Client: My target is a WXG100 family type VII secretion target from Eubacteriales: MAQTVKIDTARLERDCSQFESGIRELEKCLQEMKESVEELHQSWEGPSHDTFVSNFNQSFEQMVQAGQSLTVYLESLRQSQRDYTGCEEQVRNLIQKL
My starting design is an antibody Fv: VH: QVQLQQSGADLVRPGASVKLSCTASGFTSTSRFSHWVKQRPEQGLEWIGRINTRSGGTKYAPKFQDKATLTADTSSNTAYLQLSSLTSEDTAVYYCGRRSFLLSWGQGTTLTVSS VL: DIVMTQSQKLMSTSVGDRVSITCKASQIVYSDIAWYQQKPGQSPKPLIYLVSFRATGVPDRFTGSGSGTDFTLTINNVQSDDLADYFCLQESPLRSTFGAGTKLELK
How does it sit?

Consultant: Every structure and outcome here is computed, not measured. Numbering is sequential along each chain; binder residues are marked heavy or light, and the rest are the target's.

The Fv lies across a helical, largely acidic surface. The heavy loops cover Q31 to Q42, including K34, E35, E38 and E39. Light Y30 rests against N57 and E61, while light L50 and light F53 cover a hydrophobic patch of L30, F60 and V64.

Client: Round 1. True or false: heavy G57Q in CDR-H2 with light S52R in CDR-L2 would cost some binding.

Consultant: False; predicted binding is retained. Heavy Q57 gains a backbone hydrogen bond with Q42, while light R52 stays against Q68 but loses serine's hydrogen bond. These may offset each other. Neither edit is kept.

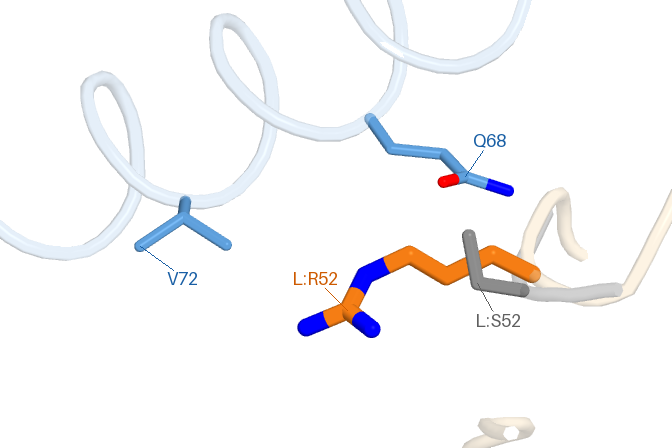
Light S52R beside Q68 and V72, with the old side chain gray, the new one orange and target residues blue. Only one of the repeated predictions is pictured each time, with dashes for its possible hydrogen bonds; some don't hold up in repeat predictions, and the text doesn't count them.

Client: Round 2. True or false: the framework edit light Y49L changes binding very little.

Consultant: True, as modelled. Leucine only grazes E27 and Q31, so tyrosine's hydrogen bond to E27 seems dispensable. The starting design remains the running best.

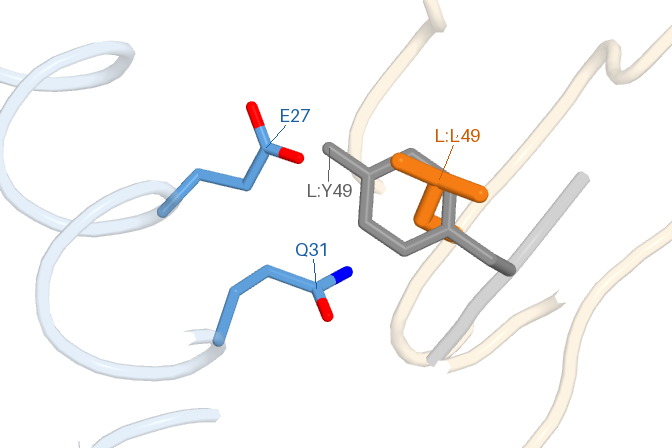
Light Y49L near E27 and Q31.

Client: Round 3. Is binding worse or better with heavy S100D in CDR-H3?

Consultant: Far worse, by prediction, so it is dropped. Serine hydrogen-bonds to E35 through both backbone and side chain. The variant has no reliable pose, but a carboxylate beside E35 and E38 would probably be repelled.

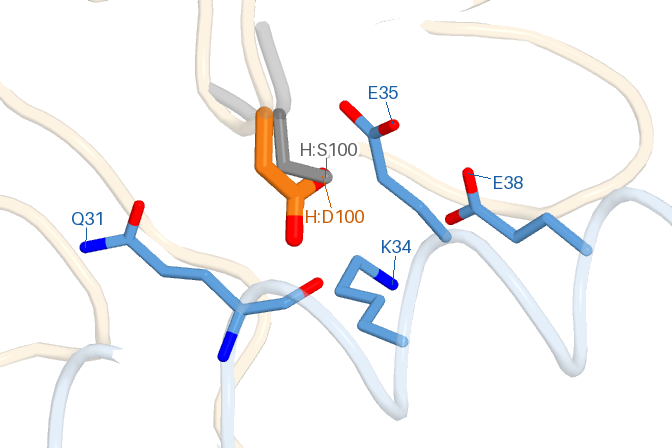
Heavy S100D laid onto the earlier pose, near Q31, K34, E35 and E38.

Client: Round 4. After heavy F101P in CDR-H3, does the Fv bind more or less avidly?

Consultant: Apparently neither; predicted binding looks unchanged. The ring's packing against K34 goes, and proline just brushes Q31. Heavy S100 also loses its backbone bond to E35. The contacts don't explain this tolerance, and the edit isn't kept.

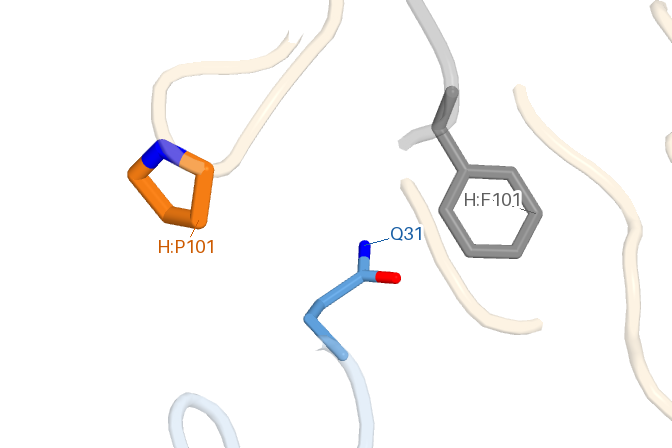
Heavy F101P near Q31, with the old binder laid onto the new pose.

Client: Round 5. Give me a call on heavy R54K in CDR-H2 with light L50Q in CDR-L2: keep, cut, or indifferent?

Consultant: Cut; predicted binding worsens, and the pose is uncertain. Heavy R54 has no stable contact to lose, whereas light L50 sits against F60 and V64. A polar amide on that patch is the likelier problem, though neither edit is isolated.

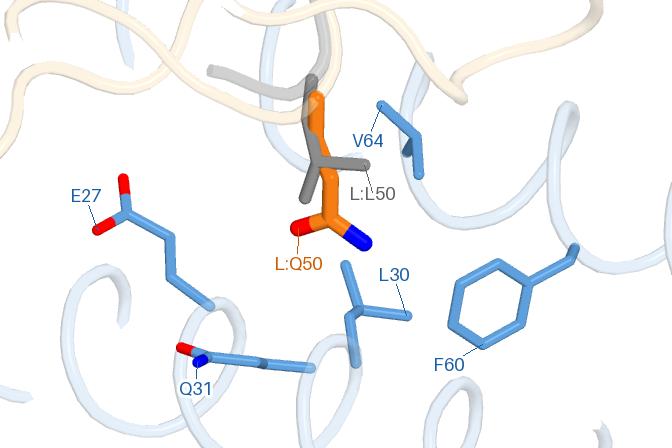
Light L50Q among E27, L30, Q31, F60 and V64.

Client: Round 6. True or false: light D32N in CDR-L1 with light E91H in CDR-L3 would cost some binding.

Consultant: False; it gains predicted binding. Light N32 trades a salt bridge to K34 for a hydrogen bond. Light H91 keeps the backbone bond to K34 and, where glutamate puts like charge beside E38, packs against it and hydrogen-bonds. Relieving repulsion plausibly helps, but the credit belongs to the pair. Both enter the running best.

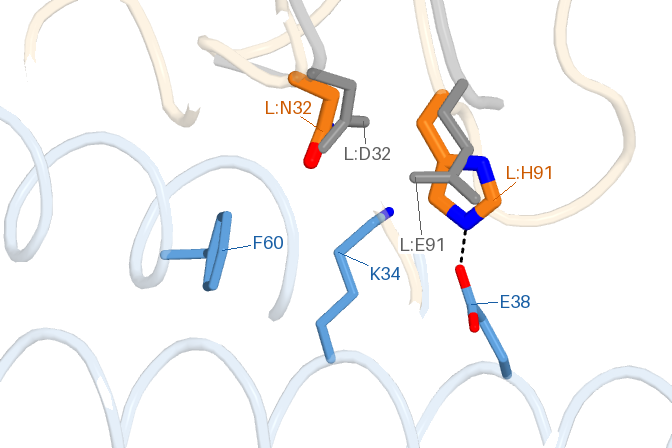
Light E91H and light D32N with K34, E38 and F60.

Client: Round 7. True or false: compared with the running best, light P93D in CDR-L3 changes binding very little.

Consultant: False; computed binding improves, and the edit stays. Proline rests on H41, while aspartate only skims E38, H41, H49 and V53. The benefit may be indirect: heavy S55 gains a hydrogen bond to Q42 and heavy R99 a salt bridge to E35, although heavy R32 loses its own bridge there.

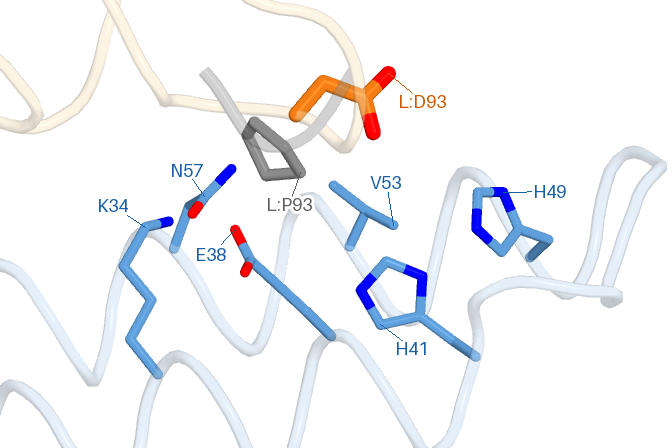
Light P93D near E38, H41, H49 and V53.

Client: Round 8. Is binding worse or better with light Y30R in CDR-L1 and light F53L in CDR-L2?

Consultant: Much worse in the prediction, with no dependable pose. Two aromatic rings go: light Y30 from N57, Q58 and E61, and light F53 from E27, L30, G67 and Q68. Either loss could matter, and both edits are dropped.

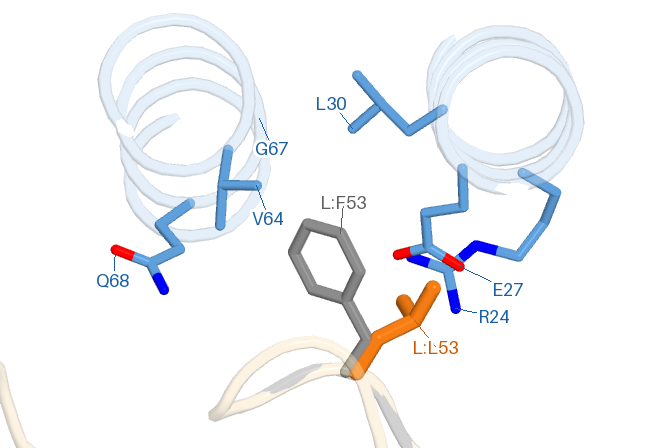
Light F53L laid onto the earlier pose, near E27, L30, G67 and Q68.

Client: Round 9. After heavy R99G in CDR-H3 and light D93N, does it bind more or less avidly?

Consultant: Neither, it seems; modelled binding is level, and the running best stands. Glycine gives up arginine's hydrogen bond to Q31 and salt bridges to E32 and E35, while light N93 remains peripheral. A new bridge from heavy R50 to E38 may compensate.

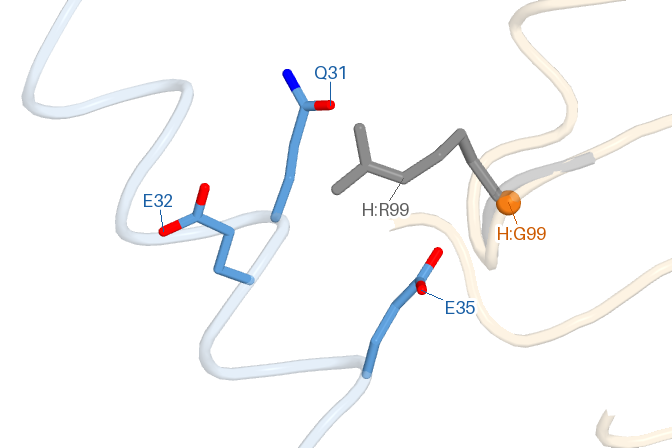
Heavy R99G beside Q31, E32 and E35.

Client: Round 10. Keep, cut, or indifferent on heavy F33S in CDR-H1 with heavy G57E?

Consultant: Cut; expected binding worsens. Heavy F33 lies across E35, E38 and E39, whereas serine scarcely reaches Q42, and heavy E57 finds no lasting contact. Glutamates offer methylene groups for packing, so losing the ring is a plausible cause.

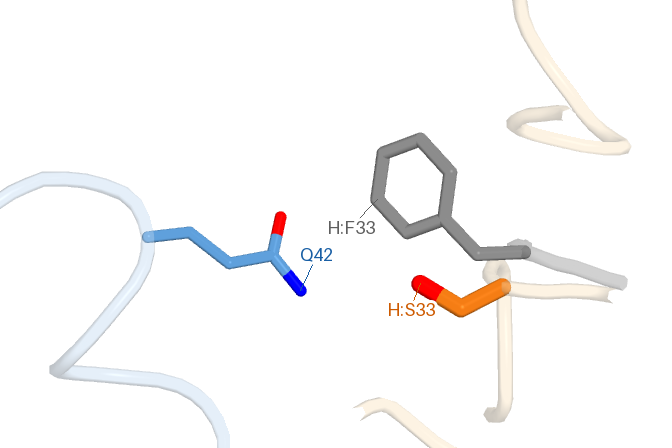
Heavy F33S near Q42, with the old binder laid onto the new pose.

Client: Round 11. True or false: heavy R99Y with heavy S100P would cost some binding.

Consultant: True; much predicted binding is lost, so neither stays. Tyrosine forfeits the salt bridges to E32 and E35. Proline meets Q31 in place of serine's bonds to E35 and E38. It has neither a hydroxyl nor a backbone NH to donate, which may explain part of the loss.

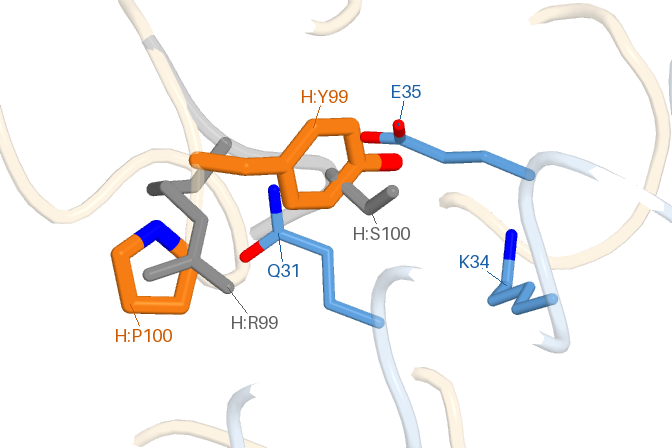
Heavy S100P and heavy R99Y near Q31, K34 and E35, with the old binder laid onto the new pose.

Client: Round 12. True or false: heavy G57E with light S31A in CDR-L1 changes binding very little.

Consultant: False; predicted binding improves, and both join the running best. Heavy E57 settles against Q42, which glycine hardly reaches. Light A31 loses serine's hydrogen bonds to E61 but fits against both E61 and V64. Added packing at either site may be responsible.

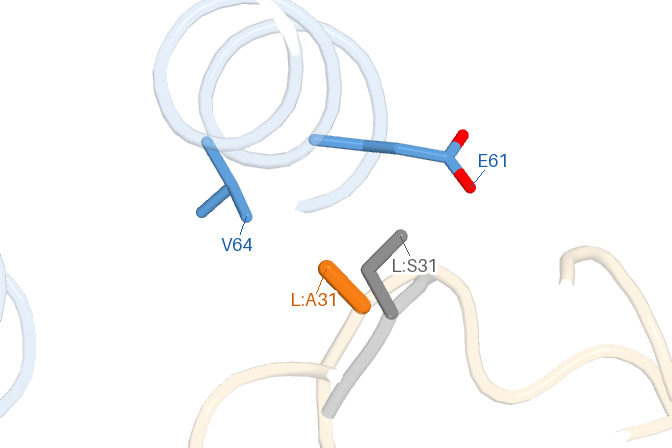
Light S31A beside E61 and V64.

Client: Round 13. Is binding worse or better with heavy S100P and light N32D?

Consultant: Far worse, as computed; both are dropped. Light D32 regains its K34 salt bridge in place of hydrogen bonds to K34 and N57. Heavy P100 again loses the bonds to E35 and E38, which casts more suspicion on proline without isolating it.

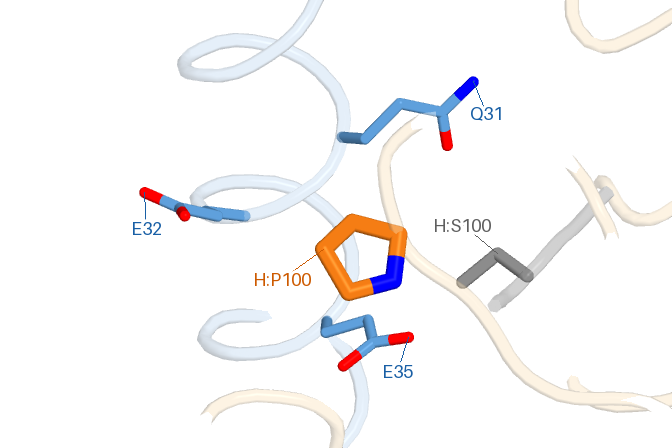
Heavy S100P near Q31, E32 and E35, with the old binder laid onto the new pose.

Client: Round 14. After heavy S100D and light L94Q in CDR-L3, does it bind more or less avidly?

Consultant: Far less avidly, the prediction suggests, and no trustworthy pose emerges. Light L94 normally nestles against E38, H41 and Q42. Since replacing the hydrogen-bonding heavy S100 with aspartate is already damaging alone, glutamine's share is unknown. Neither is kept.

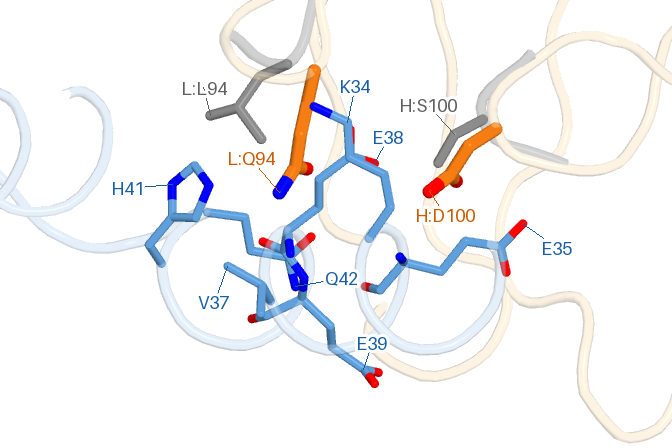
Heavy S100D and light L94Q laid onto the earlier pose, near E35, E38, H41 and Q42.

Client: Round 15. Your call on light Y30L: keep, cut, or indifferent?

Consultant: Cut; predicted binding falls steeply. Tyrosine spans N57, Q58 and E61, but leucine reaches only N57, and light N32 loses its bond to that residue. The site seems to need a broad ring more than mere hydrophobicity.

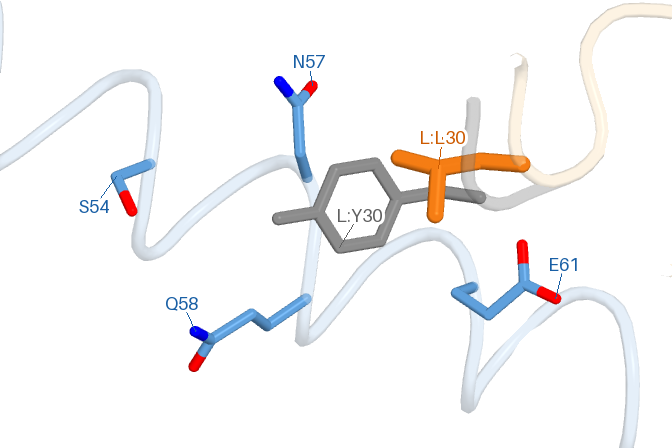
Light Y30L with S54, N57, Q58 and E61.

Client: Round 16. True or false: light Y30I with light L94I would cost some binding.

Consultant: True; the modelled loss is large, so both go. Light I30 holds N57 and E61 but misses Q58. Light I94 merely brushes H41, losing leucine's fit against E38, H41 and Q42. Shape probably matters at one or both sites.

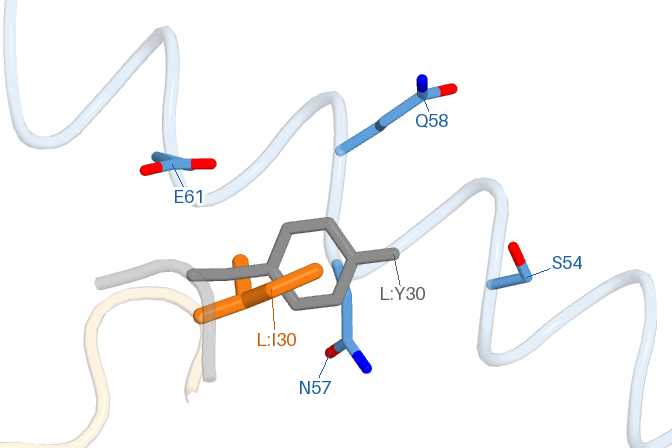
Light Y30I with S54, N57, Q58 and E61.

Client: Round 17. True or false: heavy T30N in CDR-H1 changes binding very little.

Consultant: True, by prediction. Threonine only skirts E32 and E35, and asparagine makes no consistent contact, as suits an edge position. The running best stands.

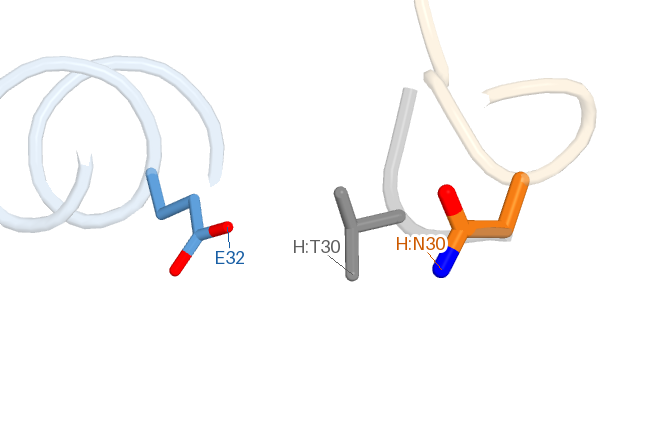
Heavy T30N near E32.

Client: Which design is best overall?

Consultant: The one from round 12, carrying heavy G57E and light S31A, D32N, E91H and P93D. It is predicted to bind far better than the start, with a confidently modelled interface.
Its sequence: VH: QVQLQQSGADLVRPGASVKLSCTASGFTSTSRFSHWVKQRPEQGLEWIGRINTRSGETKYAPKFQDKATLTADTSSNTAYLQLSSLTSEDTAVYYCGRRSFLLSWGQGTTLTVSS VL: DIVMTQSQKLMSTSVGDRVSITCKASQIVYANIAWYQQKPGQSPKPLIYLVSFRATGVPDRFTGSGSGTDFTLTINNVQSDDLADYFCLQHSDLRSTFGAGTKLELK

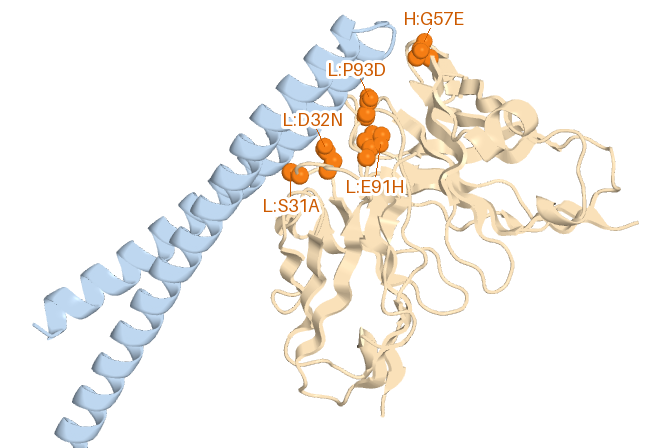
The final complex, with the target pale blue, the binder pale orange and side chains that differ from the start as orange spheres.

Client: What does this target want from a binder?

Consultant: The predictions favor hydrogen-bonding partners without negative charge around K34, E35 and E38: serine at heavy 100, and light N32 together with light H91. They favor tyrosine at light 30 and, less certainly because the edits come paired, hydrophobic packing from heavy F33, light L50, light F53 and light L94. A small light A31 alongside heavy E57 also helps, as does light D93, so acidic side chains can suit the margins even of this acidic surface. Heavy 30, heavy 101 and light 49 tolerate the edits tried.

They argue against aspartate and probably proline at heavy 100, aliphatic replacements at light 30 and, more tentatively, polar side chains at the hydrophobic packing positions.